An isoleucine on a surface loop of the target, a DUF6884 domain-containing protein, offers both its side chain and its backbone to the nanobody described here. All structures and effects on binding are computed, not measured.

Target sequence: MSENTICIVPCGSKKIWDKEPEIGPTMAKNVYIGSFAGKCREYAEKFYPESWCILSAKYGFLFPEDIVPGPYNVSFNNKKSNPISLDELKAADSTQKLYKYDDIVVLGGKNYTKMVNDIFTDKHIYNPLSKCKGMGFMMQELNEAIKRNVPL

Starting nanobody: AVQLQASGGGFVQPGGSLRLSCAASGFTSDDYFVGWFRQAPGKEREFVSAIDWGEGSTYYADSVKGRFTISRDNSKNTVYLQMNSLRAEDTATYYCAATEGVLRFEPRLWSYWGQGTQVTVSS

The predicted pose of the binder on its target:
Amino acid sequence: MSENTICIVPCGSKKIWDKEPEIGPTMAKNVYIGSFAGKCREYAEKFYPESWCILSAKYGFLFPEDIVPGPYNVSFNNKKSNPISLDELKAADSTQKLYKYDDIVVLGGKNYTKMVNDIFTDKHIYNPLSKCKGMGFMMQELNEAIKRNVPL
Amino acid sequence: AVQLQASGGGFVQPGGSLRLSCAASGFTSDDYFVGWFRQAPGKEREFVSAIDWGEGSTYYADSVKGRFTISRDNSKNTVYLQMNSLRAEDTATYYCAATEGVLRFEPRLWSYWGQGTQVTVSS
Repeated sequence: MSENTICIVPCGSKKIWDKEPEIGPTMAKNVYIGSFAGKCREYAEKFYPESWCILSAKYGFLFPEDIVPGPYNVSFNNKKSNPISLDELKAADSTQKLYKYDDIVVLGGKNYTKMVNDIFTDKHIYNPLSKCKGMGFMMQELNEAIKRNVPL
Repeated sequence: AVQLQASGGGFVQPGGSLRLSCAASGFTSDDYFVGWFRQAPGKEREFVSAIDWGEGSTYYADSVKGRFTISRDNSKNTVYLQMNSLRAEDTATYYCAATEGVLRFEPRLWSYWGQGTQVTVSS
């Protein structure tokens, strides 16, 4: 089950260049520094260490060692920032690589889950956080799974 | 349209050197990576080196670090791969490629490809 599963984690608006503007090009796994994004990454690295990626509003799916060259300000929550469209996501080569996985785990809220469902209409998509009533409860669920060493 | 033309391949003895060139045109911004992949017979295409077209940062596969140097001529739209201390395992068809946005190591994620140039390292 976990052998052919990919875990999709959310990005987030806080990025490493907000705190270290001179750091330069940075691996995707180190770019997103918000508390929720960081916890999702920790969970993915623990339970899906060779099969996780980030859904970025600018780049689509980023694999953890992809190099992001510098700061950007594109958000799914800001339509004027021109985020990647559903049609662009469906066509992207990075998205096509994900079809090799039988199952998809998505971390994040309802908006992220909806996007993943709209992209991958023929896949089994599971959000272990879907019944959480807010980010605080999502963080608690992720922390407890990590502590017990048992995925949700 | 983005166009890439690779040249400079040839035959060389082990320990020798070659310099590959890639003439690039048609970029719509500075947000490209230009780089080299190689493919030996019976093997999959693999990442060798890349340069950020605008900012100039360079990247290398572990197997070539210290032996290969990628650079760009500021006055020309050309990327060079200087290959020193060549070994038999460097024998391959070398391809220049370009991609926009982020640096990826999977060749199938690169959008633009030049023709191959053959590098043969043999005594």

Numbering is sequential along each chain and follows no antibody scheme. At the start, binder Leu103 in CDR3 forms a backbone hydrogen bond with that isoleucine, Ile67, and packs against it, as do binder Tyr59 and Phe105. Binder Arg104 and Glu106 form salt bridges with target Asp66 and Lys97, respectively. Each mutant is made from the best design so far and compared with it.

## Leu109→Tyr

With Leu109→Tyr in CDR3, predicted affinity is lower. The leucine rests against target Phe63, Asp93 and Ser94. A larger, more rigid ring may fit poorly there, but the mutant cannot be placed reliably on the target, so its contacts are unknown.

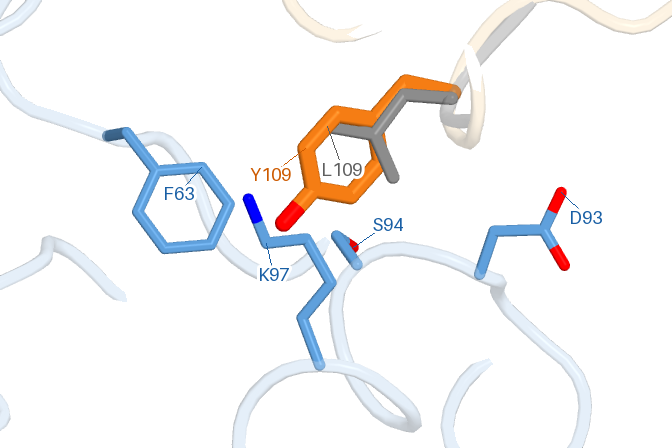
Leu109→Tyr overlaid on the earlier pose, with the old side chain gray, the new one orange, and target Phe63, Asp93, Ser94 and Lys97 blue. The close-ups each come from a single predicted structure, whose polar contacts are dashed; a bond that most other predictions lack is treated as absent in the text.

## Leu103→Ile

The Leu103→Ile mutant is expected to be a weaker binder. Isoleucine branches closer to the main chain than leucine, which could disturb the backbone hydrogen bond to target Ile67, although no dependable pose confirms this.

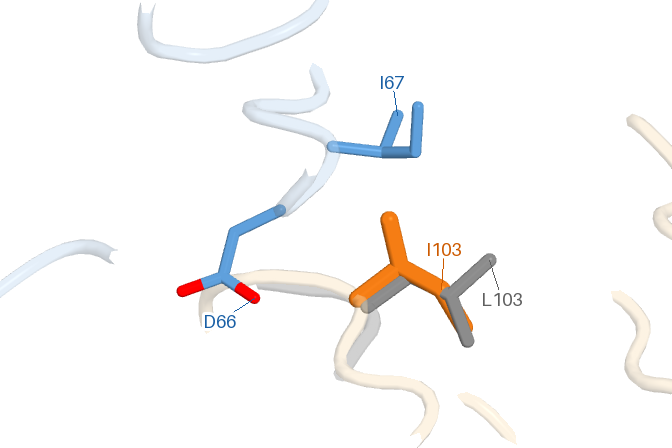
Leu103→Ile overlaid near target Asp66 and Ile67.

## Gly101→Asn

Computed binding goes down with Gly101→Asn. This CDR3 glycine only grazes target Tyr59 and Pro69, and the asparagine's placement is uncertain. A side chain here may crowd the interface or restrict the loop's shape.

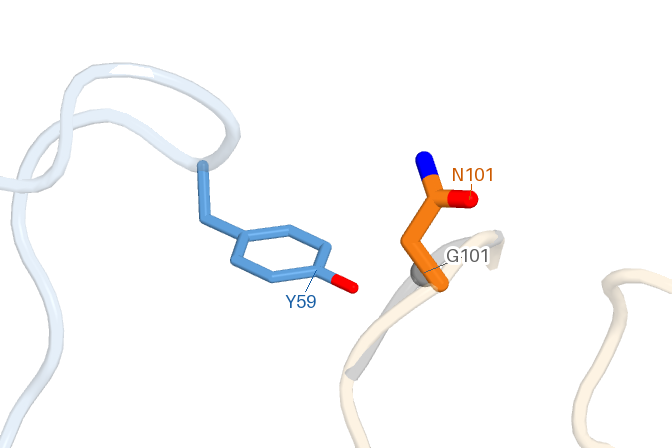
Gly101→Asn overlaid beside target Tyr59.

## Glu106→Ser

Glu106→Ser reduces predicted binding. Short, neutral serine cannot replace the glutamate's salt bridge to target Lys97, a plausible cause, though the mutant's binding mode is unresolved.

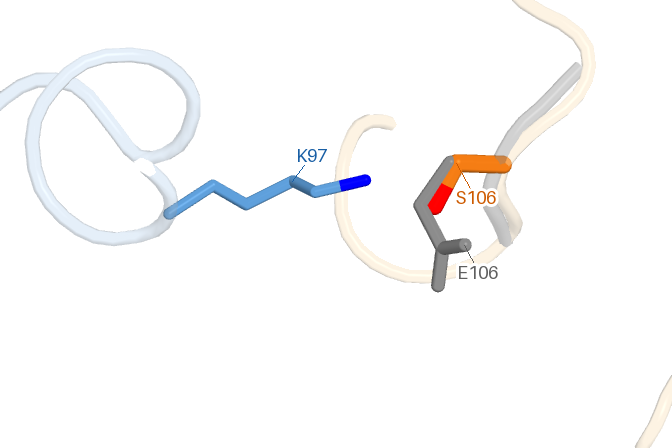
Glu106→Ser overlaid next to target Lys97.

## Gly101→Tyr and Leu109→Tyr

Together, Gly101→Tyr and Leu109→Tyr give lower predicted affinity. Rings replace both the glycine near target Pro69 and the leucine against target Phe63. No reliable pose emerges, and since Leu109→Tyr is unfavorable alone, the effect of Tyr101 is unclear.

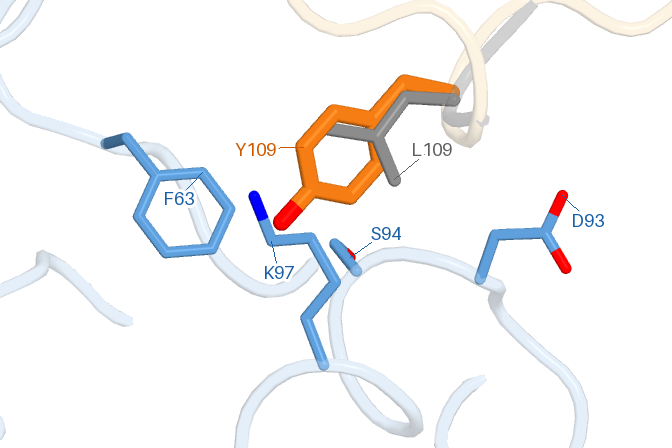
Leu109→Tyr from the double mutant, overlaid near target Phe63, Asp93 and Ser94.

## Val102→Thr and Leu109→Phe

Pairing Val102→Thr with Leu109→Phe is expected to make a weaker binder. The CDR3 valine sits against target Tyr59, Leu62 and Val68, a largely nonpolar patch that may not suit threonine's hydroxyl, while phenylalanine adds bulk at 109. The modelled complex is too uncertain to support either explanation.

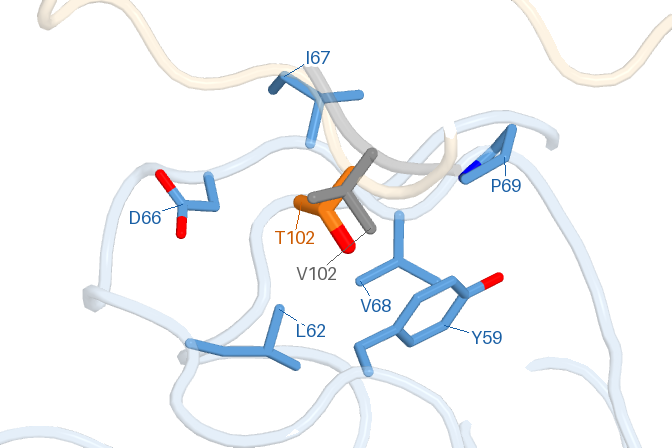
Val102→Thr overlaid among target Tyr59, Leu62 and Val68.

## Phe33→Tyr and Val102→Trp

With Phe33→Tyr and Val102→Trp, computed binding drops. Binder Phe33 in CDR1 only brushes target Pro69, whereas Val102 is already packed, so tryptophan may be too large. Neither substitution is tested alone, and the new contacts cannot be assigned.

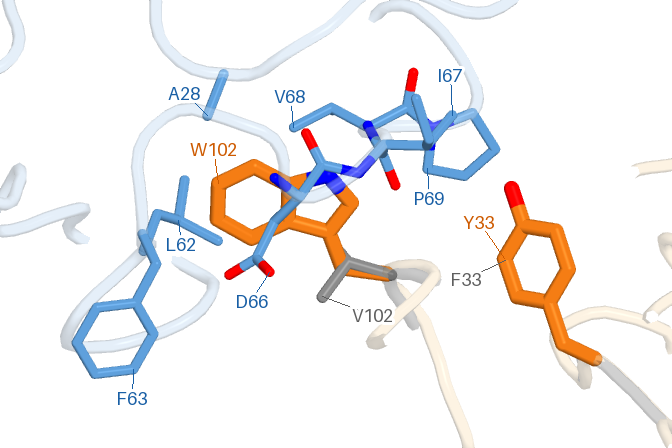
Phe33→Tyr and Val102→Trp overlaid near target Leu62, Val68 and Pro69.

## Leu109→Thr

Leu109→Thr lowers predicted affinity. Smaller, more polar threonine may cover target Phe63 less well than leucine, though its position is uncertain. The starting nanobody is still the best design so far.

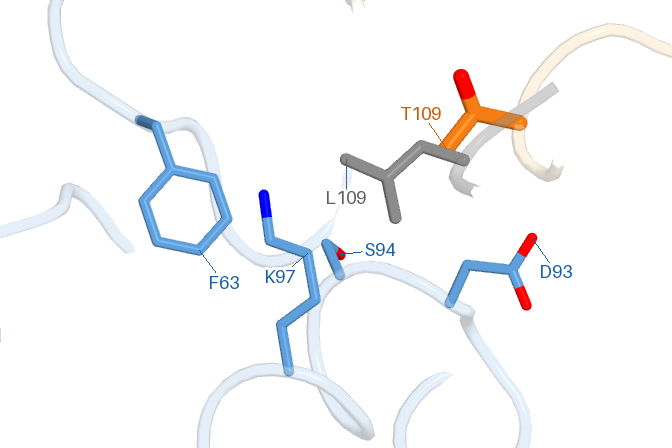
Leu109→Thr with target Phe63, Asp93, Ser94 and Lys97.

## Leu103→Met

Leu103→Met raises predicted affinity and is carried forward. Like leucine, methionine packs against target Ile67 and makes the backbone hydrogen bond. Its flexible, unbranched chain may settle more comfortably, but the contacts themselves do not explain the gain.

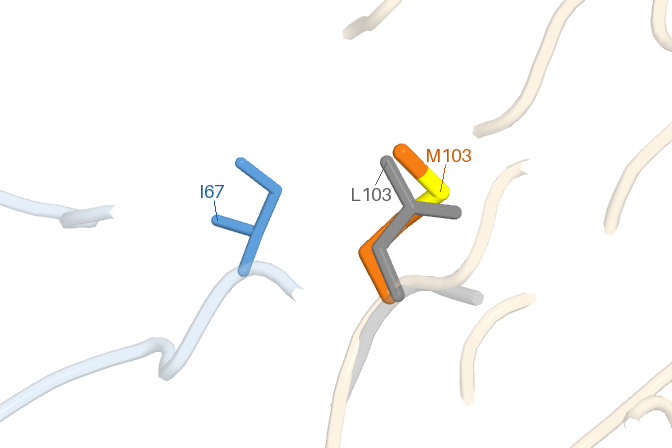
Leu103→Met beside target Ile67.

## Val102→Leu and Arg104→Tyr

The mutant with Val102→Leu and Arg104→Tyr is expected to be a much weaker binder. Tyrosine cannot reproduce the arginine's salt bridge to target Asp66, and leucine may overfill the valine's place against target Tyr59, Leu62, Ile67 and Val68. Either could be responsible, and the mutant has no trustworthy pose.

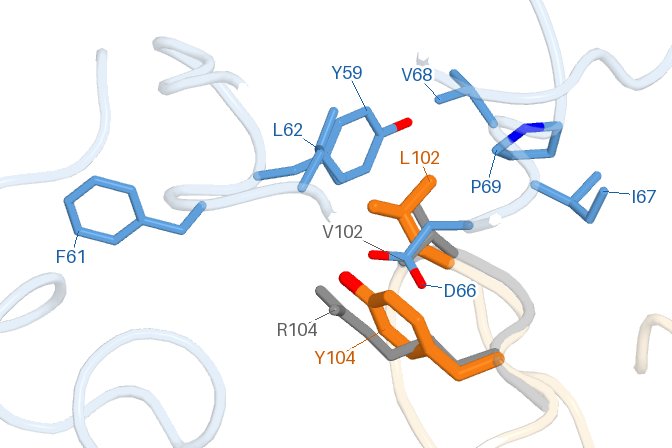
Val102→Leu and Arg104→Tyr overlaid near target Tyr59, Leu62 and Asp66.

## Asp52→Phe

With Asp52→Phe in CDR2, predicted binding is greatly improved, making this the best design so far. The aspartate hardly reaches target Pro69, whereas phenylalanine packs against both Pro25 and Pro69. Proline rings are good partners for an aromatic face and offer nothing to a charge, which probably explains the gain.

Other contacts shift too. Binder Phe33 now meets target Pro25 and Ile67, and binder Glu55 reaches Pro25. Binder Val102 loses its contact with Ile67, and Leu109 leaves target Phe63 and Asp93.

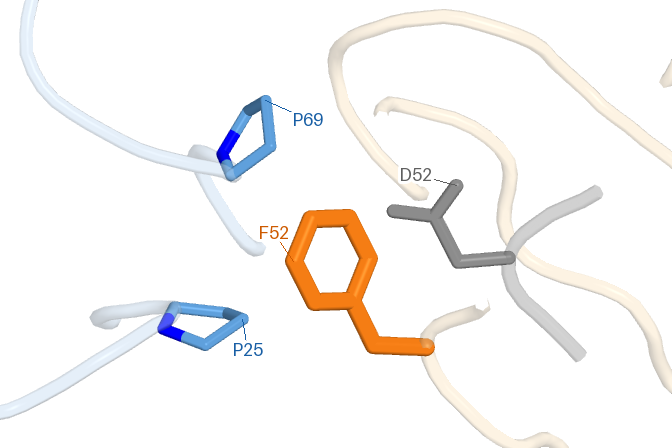
Asp52→Phe with target Pro25 and Pro69.

## Met103→Leu and Leu109→Tyr

When Met103→Leu is combined with Leu109→Tyr, computed binding goes up, and both are kept. Position 103 retains its hydrogen bond and packing with target Ile67. Binder Leu109 by now lies against target Thr95 and Gln96, in a helix, and tyrosine touches Gln96 alone. Binder Phe33 and Val102 lose packing with target Ile67 and Val68, respectively, and binder Arg104 loses a hydrogen bond to the backbone of target Tyr59.

These contacts do not account for the improvement, and both Leu103 and Tyr109 fare worse in the earlier single comparisons. One possibility is that Phe52 has moved position 109 into surroundings that accept a ring.

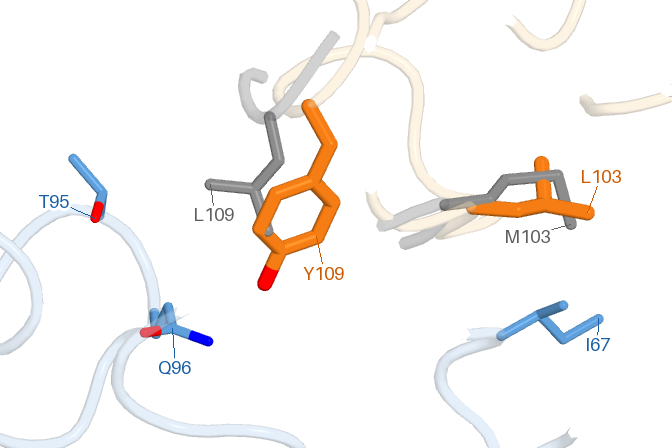
Met103→Leu and Leu109→Tyr with target Ile67, Thr95 and Gln96.

## Arg108→Gly

After Arg108→Gly in CDR3, predicted binding is reduced. The arginine hydrogen-bonds to the backbone of target Thr95 and lies along Lys97 despite their like charges, while glycine merely skims target Asp93. Binder Glu106 gains a salt bridge to Lys97, and Tyr109 gains packing with target Asp93 and Ser94, but these apparently do not compensate.

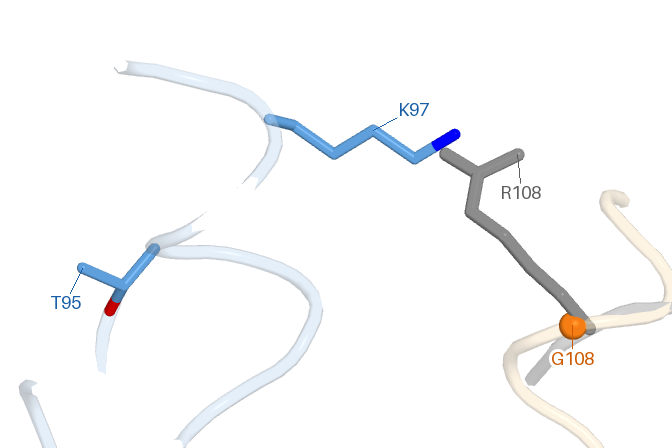
Arg108→Gly with target Thr95 and Lys97.

## Gly101→Phe and Arg108→Ala

For Gly101→Phe with Arg108→Ala, predicted affinity is far lower. Phenylalanine packs against target Tyr59, and binder Glu55 and Val102 gain contacts. However, alanine gives up the arginine's hold on target Thr95 and Lys97, and binder Asp31 leaves target Pro69. Losing the arginine probably contributes, and bulk at 101 may add to the cost.

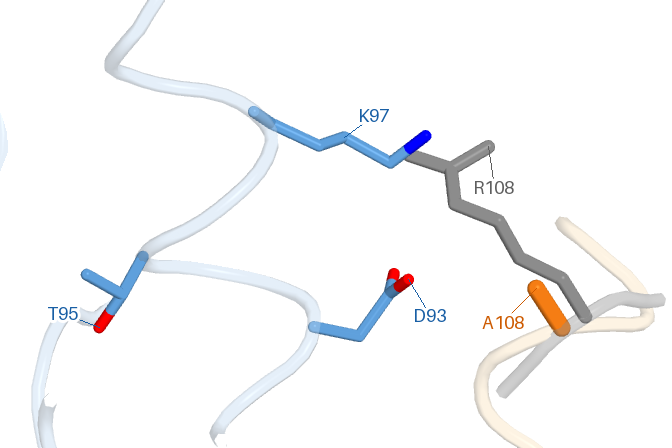
Arg108→Ala with target Asp93, Thr95 and Lys97.

## Tyr109→Asp

Tyr109→Asp is expected to give a weaker binder. Packing against target Gln96 is exchanged for a salt bridge with Lys97, while binder Arg108 leaves target Thr95 and Lys97 to pair with Asp93. Charge pairs must compete with water, so they may be worth less than the contacts they replace.

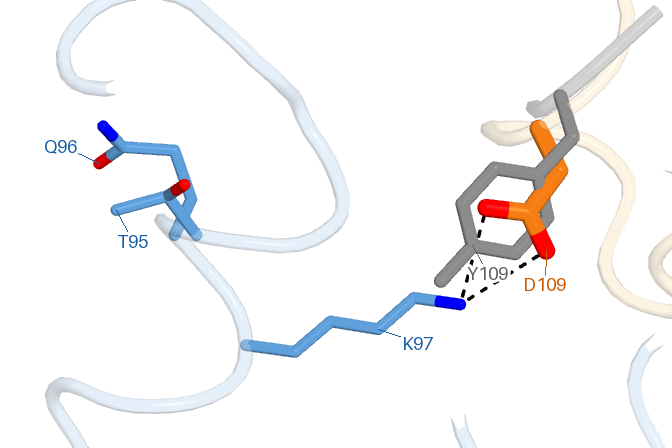
Tyr109→Asp with target Thr95, Gln96 and Lys97.

## Glu55→Gly and Gly101→Trp

With Glu55→Gly and Gly101→Trp, computed binding falls sharply. The CDR2 glutamate's light touch on target Gly24 and Pro25 disappears, and tryptophan lies against target Lys58 and Tyr59. Binder Glu106, Arg108 and Tyr109 gain polar contacts with target Lys97 or Asp93, but binder Asp31 leaves target Pro69, and Arg108 loses its Thr95 hydrogen bond and Lys97 packing. The large ring may displace the binder, though its effect is not isolated.

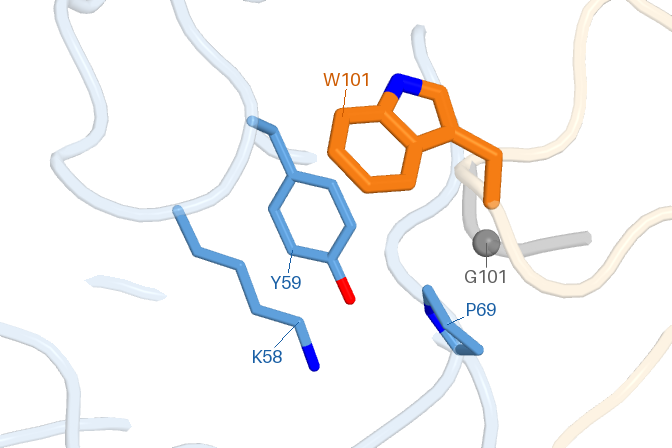
Gly101→Trp with target Lys58, Tyr59 and Pro69.

## The overall design and the target's preferences

The best design overall carries Asp52→Phe and Leu109→Tyr, with leucine restored at 103. Its predicted affinity is far higher than that of the start, and its interface is modelled with confidence.

Final sequence: AVQLQASGGGFVQPGGSLRLSCAASGFTSDDYFVGWFRQAPGKEREFVSAIFWGEGSTYYADSVKGRFTISRDNSKNTVYLQMNSLRAEDTATYYCAATEGVLRFEPRYWSYWGQGTQVTVSS

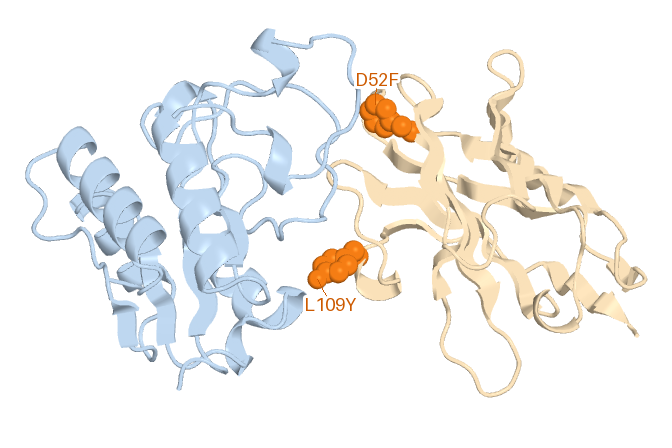
The whole final complex, with the target pale blue, the binder pale orange, and the Asp52→Phe and Leu109→Tyr side chains as orange spheres.

The predictions favor a CDR3 anchored on the target loop around Ile67. Binder position 102 suits a compact nonpolar valine against target Tyr59 and Leu62. Position 103 takes leucine or methionine, with its backbone bonded to Ile67, and Arg104 pairs with target Asp66 and hydrogen-bonds to the backbone of Phe61. Target Pro25 and Pro69 favor aromatic cover, supplied by binder Phe52 alongside Phe33. At the target helix, binder Arg108 holds the backbone of Thr95, and binder Tyr109 rests on Gln96, although that tyrosine appears in an improved design only with Phe52 present.

The predictions argue against aspartate at binder position 52 or 109, isoleucine at 103, and shortening Arg108 or, in the starting design, Glu106. Every mutant that replaces Gly101 or Val102 also fares worse, though most carry a second substitution. Added salt bridges near the helix are no assurance of better predicted binding when existing packing and hydrogen bonds are lost.